# Tuning a minibinder against a DUF1580 protein, side chain by side chain

The target, a DUF1580 domain-containing protein from Planctomycetaceae: MINLKTETLLTLREATERVPGSPHVSTLHRWVKHGLKGIRLESCLVGGRRVTSVEAVGRFSHAITEKVDQRLSATTNDASASFDEVAAELVRAGL

The starting binder, an 89-residue minibinder: SQEEREEIALSLLKYQEKMNDIARRFRELRRARGEMSPAEFKRRLKGIIREHVVAQVKVRALARIAPKRFAKLLRRGEELLEEMRAALQ

In silico complex, binder last:
Amino acid sequence: MINLKTETLLTLREATERVPGSPHVSTLHRWVKHGLKGIRLESCLVGGRRVTSVEAVGRFSHAITEKVDQRLSATTNDASASFDEVAAELVRAGL
Amino acid sequence: SQEEREEIALSLLKYQEKMNDIARRFRELRRARGEMSPAEFKRRLKGIIREHVVAQVKVRALARIAPKRFAKLLRRGEELLEEMRAALQ
């Protein structure tokens, strides 16, 4: 639930700029109306305009990330590949 | 799928925020360089670089689903790493 006293309000169009890949605003409307993976982007009406918040986008991102991480942790090959790639990058950086 | 790309974009948000934090810490460290020994500066910078490398590898893995869509974030990660490597000299 968005706290109008403490949270930084964003229009849905403004919120698109905070998501990597800058999805179209219609995608955020879908996240509000229908959700993604059973999780909705929190929003409210302020002066007849639908808004979300920096913090609400963060809560939505965190919830979706947990579902993505749960799926990835169920596979063994991603952990091994990540370790090797980190090691290679550290060598290139002179560490 | 489109839902997978959306999930990946949202997962990448935390790494975008982490890179913002890393960039800020790097700027602060560079400004403080004259107040510490060269060895202490390099020690702190190596720590920041390690944090960045971990995030960058995860960003690359996640961004593979749509590299053009996430190109800005990928490029930013590479440029920041190169700046920090240069400052390590």

The site had two main regions. Binder helix 1 lay against target Pro20, Trp31 and the helical stretch from Phe60 to Arg71, with salt bridges around the edges. Binder helix 2 met the target's tail, from Glu85 to Leu95, while helix 3 touched both regions.

None of these binders was made or tested, so every structure and outcome is a computed prediction. Each trial was compared with the baseline, the best design up to that point.

## Trial 1: F70Q

Binder Phe70, on helix 3, rested against target Pro20 and Gly21. Predicted binding by the F70Q variant surpassed that of the starting design, making it the baseline.

Gln70 held no lasting contact, and binder Gln16 and Leu73 also left target Pro20. However, binder Lys14 gained a backbone hydrogen bond to target Ser61 and contact with His62, while binder Tyr15 reached target Thr65. The benefit may have come from helix 1 settling differently.

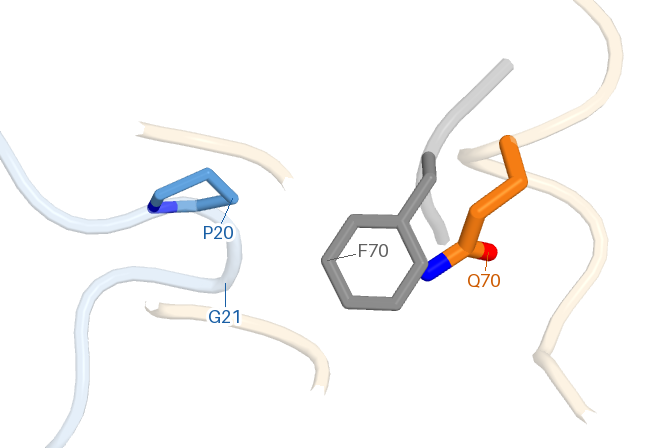
F70Q beside target Pro20 and Gly21, with the old side chain gray, the new one orange and target residues blue. In every panel, a dashed line is a polar contact in that particular model; the text goes by what most predictions agree on, which may be fewer bonds.

## Trial 2: K14Y

Binder Lys14, on helix 1, touched target Ser61, His62 and Thr65. When modeled, K14Y appeared to enhance binding, and it was carried forward.

Tyr14 packed against all three, although the backbone hydrogen bonds from binder positions 10 and 14 to target Ser61 disappeared. A broad aromatic ring probably covered this surface better than a flexible lysine.

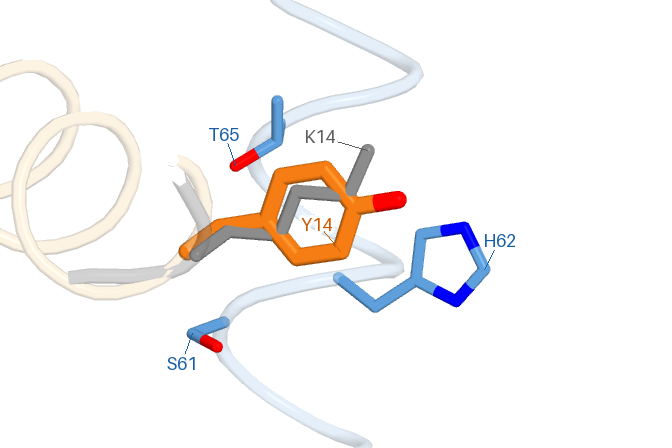
K14Y with target Ser61, His62 and Thr65.

## Trial 3: E3D

Binder Glu3, near the start of helix 1, leaned on target Leu36. E3D likely left complex formation unaffected in the model and was not kept. The shorter aspartate preserved both charge and contact, suggesting that reach mattered little here.

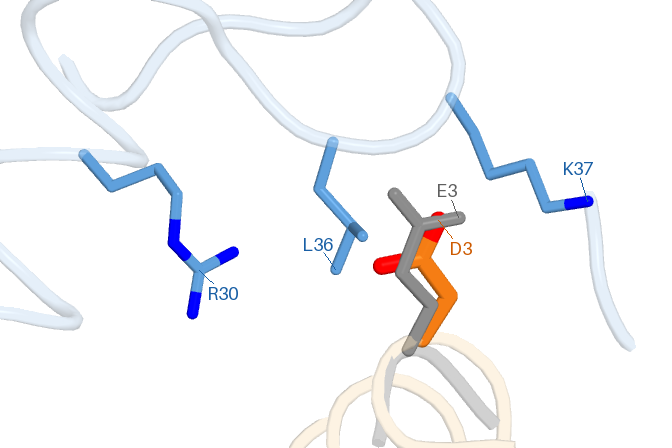
E3D with target Arg30, Leu36 and Lys37.

## Trial 4: S11V

Consider S11V, replacing a helix 1 serine that packed against target Thr65 and hydrogen-bonded to it. Predicted affinity fell far below the baseline's.

Val11 made no persistent contact, and binder Ile65 lost target Leu72. Valine lacks the hydroxyl, but its branched bulk may also have fitted poorly so close to the target helix.

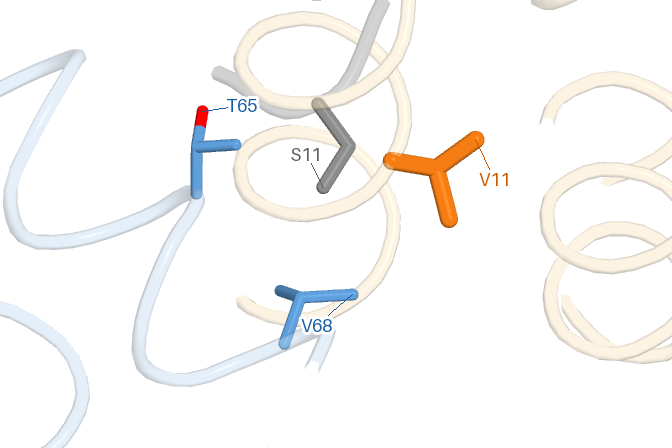
S11V with target Thr65 and Val68.

## Trial 5: L10W + K46F + V57N + R64S

Binder Leu10 nestled among target Val19, Trp31, Phe60, Ser61 and Ile64. On helix 2, Lys46 touched target Leu95, Val57 touched target Glu85 and Val86, and Arg64 formed a salt bridge with target Glu85. This variant's predicted binding trailed the baseline's by a wide margin.

The binder shifted position. Trp10 reached additional residues and Phe46 moved to target Phe83, Val86 and Leu90, but Asn57 lost its packing and Ser64 the salt bridge. An oversized tryptophan could have displaced helix 1, though no substitution can be singled out.

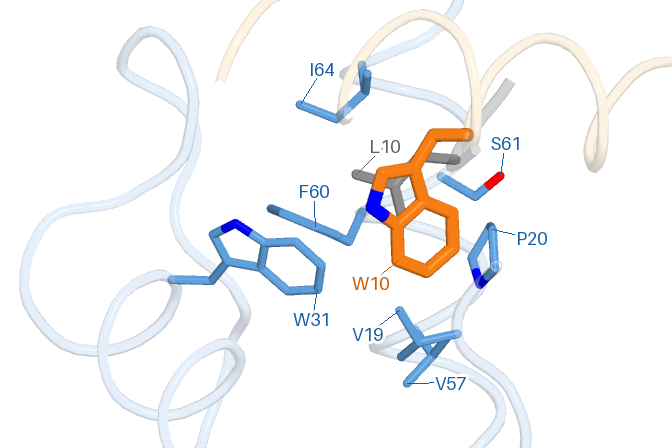
L10W amid target Val19, Trp31, Phe60 and Ile64.

## Trial 6: E6Q + Y14L + K46H + V53M

Binder Glu6 formed a salt bridge with target Arg30 and a hydrogen bond with Trp31. Binder Tyr14 covered the target's His62 patch, Lys46 touched target Leu95, and Val53 met target Val86, Glu89 and Leu90. Modeled together, the substitutions appeared to impair binding severely.

No reliable bound arrangement emerged, so new contacts could not be read. Losing the charge at 6 and the ring at 14 were plausible, unproven causes.

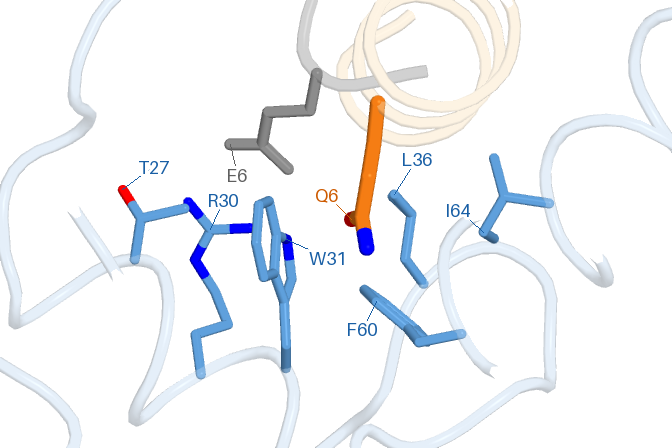
E6Q, overlaid on the earlier design's pose, near target Thr27, Arg30 and Trp31.

## Trial 7: E82Y

Binder Glu82, on helix 3, only grazed target Arg92. E82Y was predicted to leave complex formation essentially unchanged, and the baseline stood. Tyr82 found no stable partner, so its ring presumably had little to contribute.

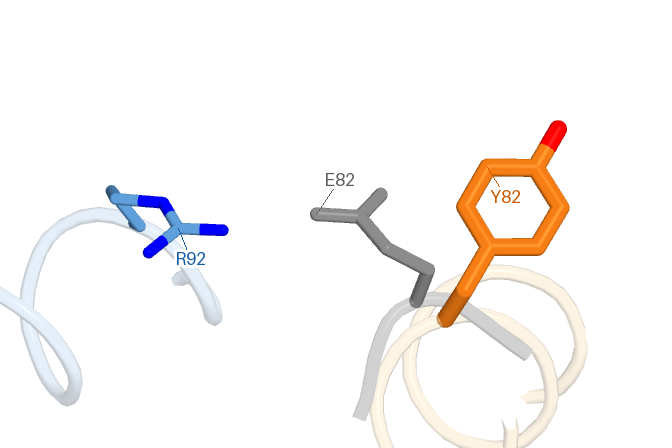
E82Y near target Arg92.

## Trial 8: R85Q

Next came R85Q on helix 3. Binder Arg85 touched target Ala93 and hydrogen-bonded to the backbone of Arg92, close to that residue's positive charge. Computed affinity was neither raised nor lowered.

Gln85 kept both contacts without the like-charge pairing, suggesting that any repulsion had cost little. It was not retained.

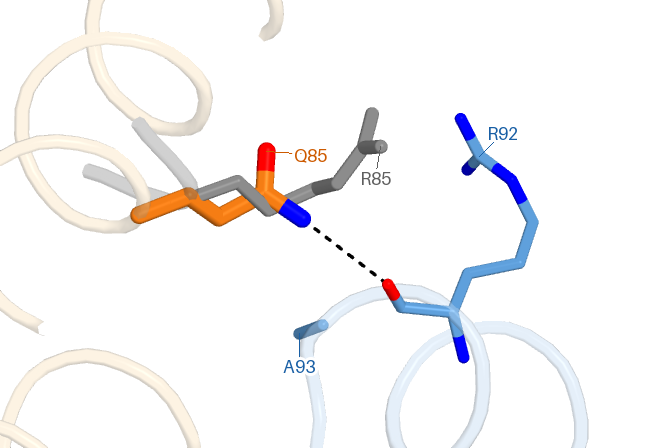
R85Q with target Arg92 and Ala93.

## Trial 9: L10Y + Y15K + Q16F + V57N

Binder Leu10 occupied the hydrophobic patch around target Trp31, Tyr15 touched target Thr65 and hydrogen-bonded to Asp69, and Gln16 skimmed target Pro20. Binder Val57 lay against target Glu85 and Val86. Predicted binding by this variant fell far short of the baseline's.

The model could not place the binder with confidence. Like trial 5, this combined an aromatic residue at 10 with asparagine at 57, casting suspicion on both without isolating either.

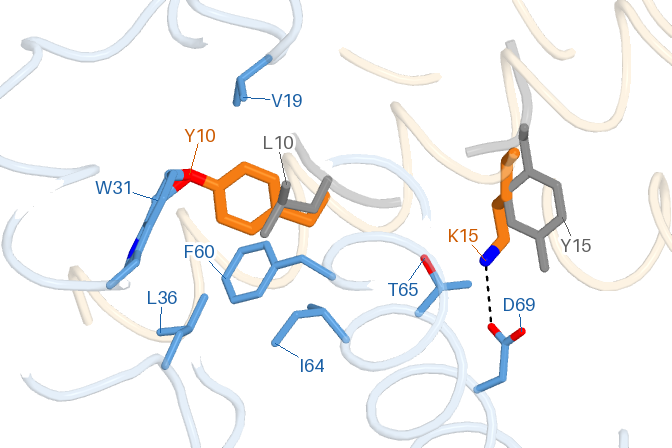
L10Y and Y15K with target Trp31, Phe60, Ile64, Thr65 and Asp69.

## Trial 10: E3R

E3R reversed the charge of binder Glu3, beside target Leu36. In the model it appeared to leave binding unaffected, and it was set aside.

Arg3 kept that contact and added target Arg30, despite their matching charges, while binder Glu7 lost target Val68. Together with E3D, this suggested a permissive edge position.

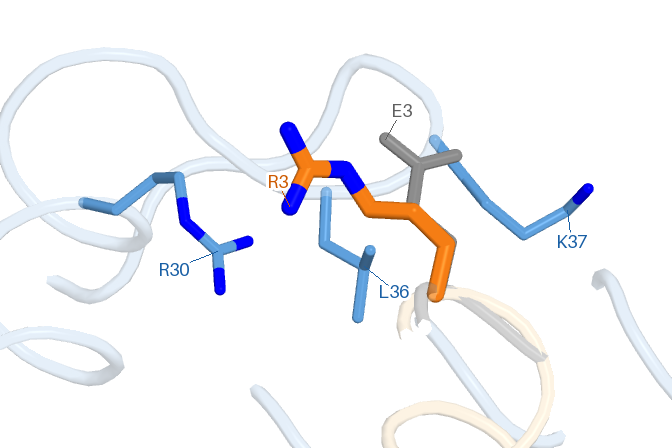
E3R with target Arg30, Leu36 and Lys37.

## Trial 11: A61Y

Binder Ala61, on helix 2, just brushed target Leu72. A61Y likely disfavored complex formation, according to the prediction.

Tyr61 reached target Ser82, but binder Leu10 lost target Val19. Accommodating the large ring may have disturbed packing elsewhere.

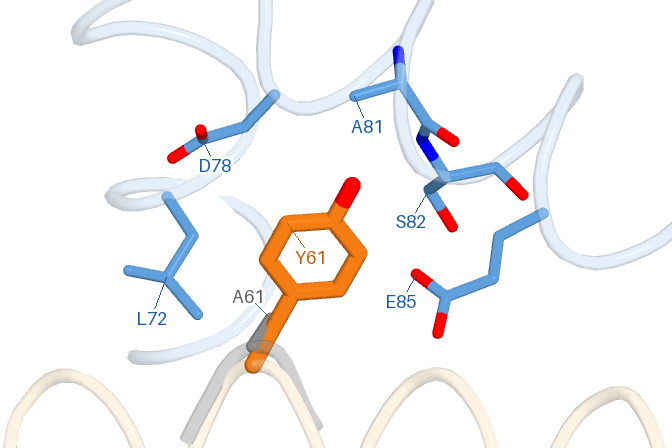
A61Y with target Leu72, Ser82 and Glu85.

## Trial 12: R50P

Consider R50P, within helix 2, where binder Arg50 lay against target Leu90. Relative to the baseline, predicted affinity was lowered.

Pro50 touched target Leu90 and Leu95, and binder Val54 gained target Val86, while binder Ile65 lost target Leu72. Proline cannot donate the backbone hydrogen bond a helix needs, so distortion probably outweighed the added packing.

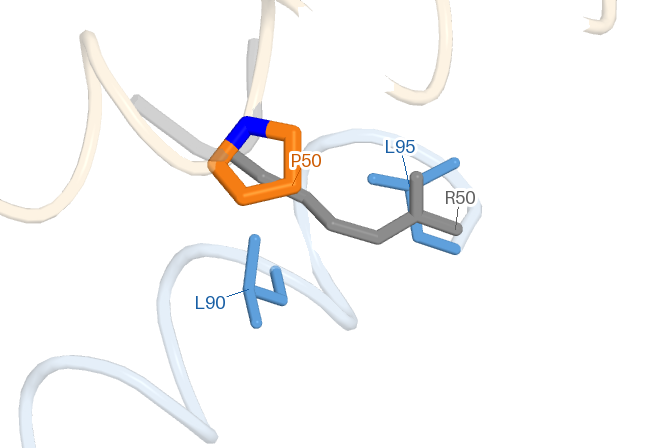
R50P with target Leu90 and Leu95.

## Trial 13: L12K + R69M + Q70F + R85K

Binder Leu12 packed against target Pro20, Arg69 grazed target Pro20 and Gly21, and Gln70 had no steady partner. Binder Arg85 met target Arg92 and Ala93. This variant's predicted binding exceeded the baseline's, and all four substitutions were carried forward.

Lys12 still touched target Pro20, while Met69 and the restored Phe70 made no lasting contact. Lys85 kept only target Ala93. Binder Leu81 gained target Glu89, and binder Arg60 came near the like-charged target Arg92. These contacts did not clearly explain the improvement.

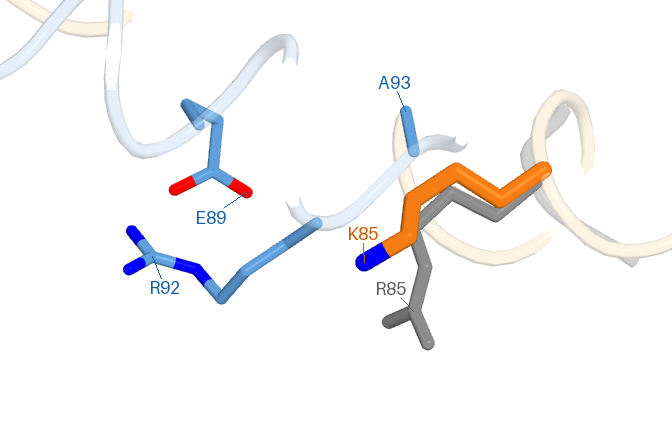
R85K with target Glu89, Arg92 and Ala93.

## Trial 14: S11A

S11A removed the hydroxyl through which binder Ser11 hydrogen-bonded to target Thr65. Modeled binding appeared unaffected, and serine stayed.

Ala11 still packed against that threonine. The hydrogen bond thus seemed dispensable, pointing to size or branching as valine's problem in trial 4.

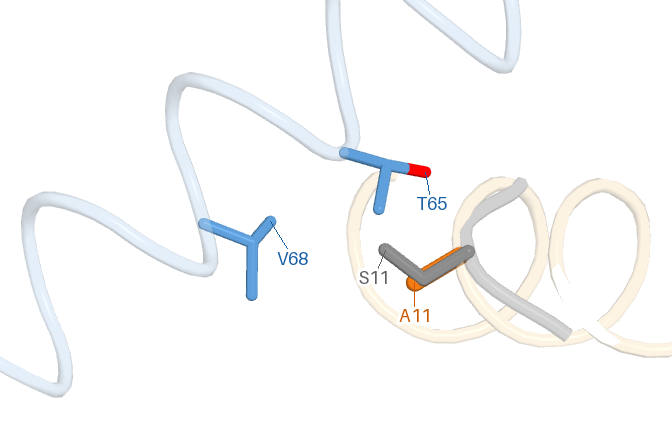
S11A with target Thr65 and Val68.

## Trial 15: A9S

Binder Ala9, on helix 1, touched target Pro20. A9S likely made no difference to predicted complex formation and was not adopted.

Ser9 added a hydrogen bond to that proline's backbone. Such a bond may merely replace one to water, yielding little net gain.

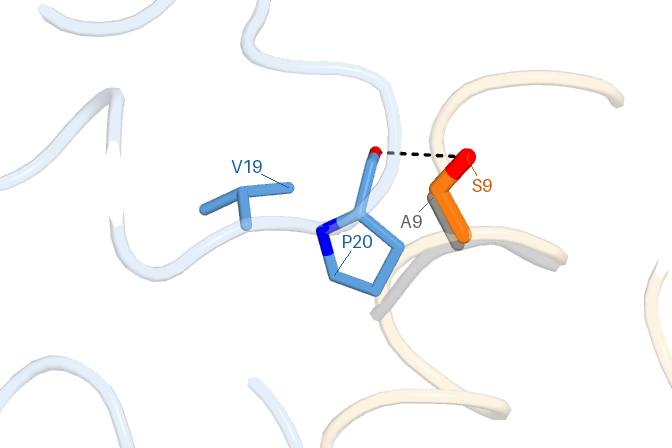
A9S with target Val19 and Pro20.

## Trial 16: K85R

K85R restored arginine where binder Lys85 touched target Ala93. Expected affinity neither rose nor fell, so lysine remained.

Arg85 added contact with target Arg92, and binder Arg60 replaced Leu81 in packing against target Glu89. This reversal suggested that R85K alone did not account for trial 13.

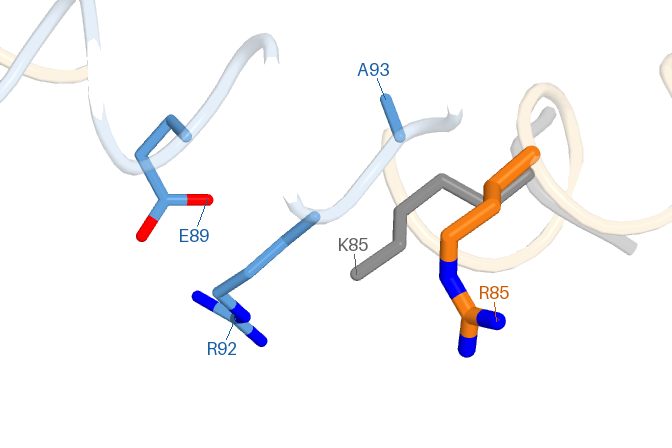
K85R with target Glu89, Arg92 and Ala93.

## Trial 17: K12R

Binder Lys12 rested on target Pro20. Predicted binding by the K12R variant resembled that of the baseline, which was retained. Arg12 made the same contact, probably because either side chain can lay its hydrocarbon stem against proline.

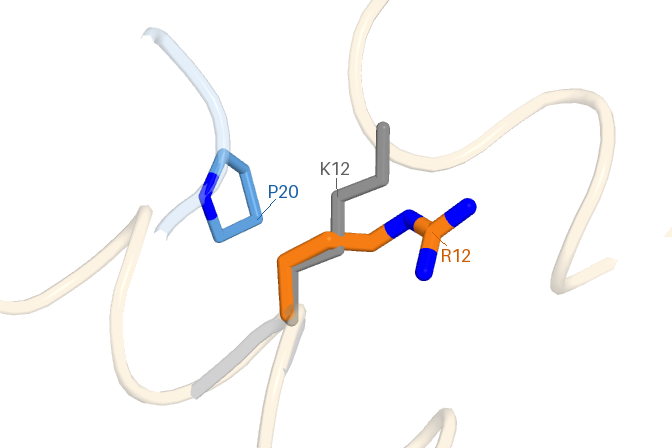
K12R beside target Pro20.

## Trial 18: V53A + R64K + F70V + K85R

Binder Val53 touched target Val86, Glu89 and Leu90, and Lys85 touched target Ala93. Binder Arg64 and Phe70 had no steady partners. The modeled combination appeared to leave binding unchanged and was not kept.

Ala53 lost target Val86, Lys64 grazed target Glu85, Val70 stayed unengaged, and Arg85 kept target Ala93. Other contacts shifted, including a new one between binder Gln56 and target Glu89, so small gains and losses may have canceled.

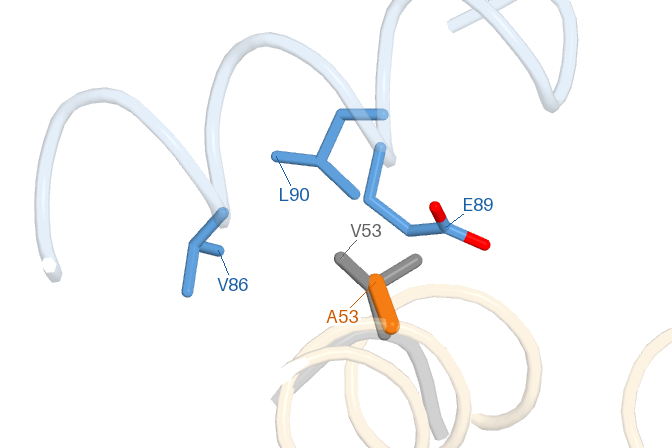
V53A with target Val86, Glu89 and Leu90.

## What this target wants

The best design came from trial 13 and carried L12K + K14Y + R69M + R85K, with position 70 back to phenylalanine. Its interface was modeled with confidence, and its predicted binding was far better than the starting design's.

The final sequence: SQEEREEIALSKLYYQEKMNDIARRFRELRRARGEMSPAEFKRRLKGIIREHVVAQVKVRALARIAPKMFAKLLRRGEELLEEMKAALQ

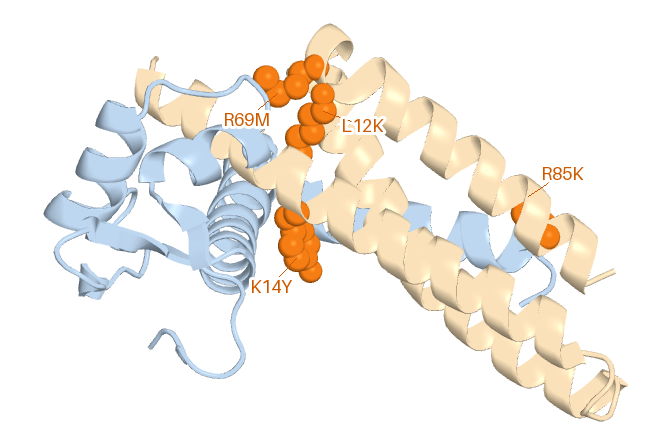
The final complex, with the target pale blue, the binder pale orange and side chains that differ from the start as orange spheres.

On binder helix 1, the predictions favor tyrosine at 14 over target Ser61, His62 and Thr65, and a small residue, serine or alanine, at 11. The best design also kept Leu10 among target Trp31, Phe60 and Ile64, Glu6 and Glu7 opposite target Arg30, Lys37 and Arg71, and Tyr15 bonded to target Asp69, though none was varied alone.

Along helix 2, the favored design offered hydrophobic Ile49, Val53 and Val57 to the target's Val86, Leu90 and Leu95, with Arg60 pairing with target Glu85 and Glu89. Binder positions 3, 82 and 85 tolerated varied chemistry.

The predictions argue against valine at binder position 11, tyrosine at 61 and proline at 50, and, less certainly, against aromatics at 10 combined with asparagine at 57. They favor side chains that fit the available space and preserve the helices, since extra contacts alone did not ensure better predicted binding.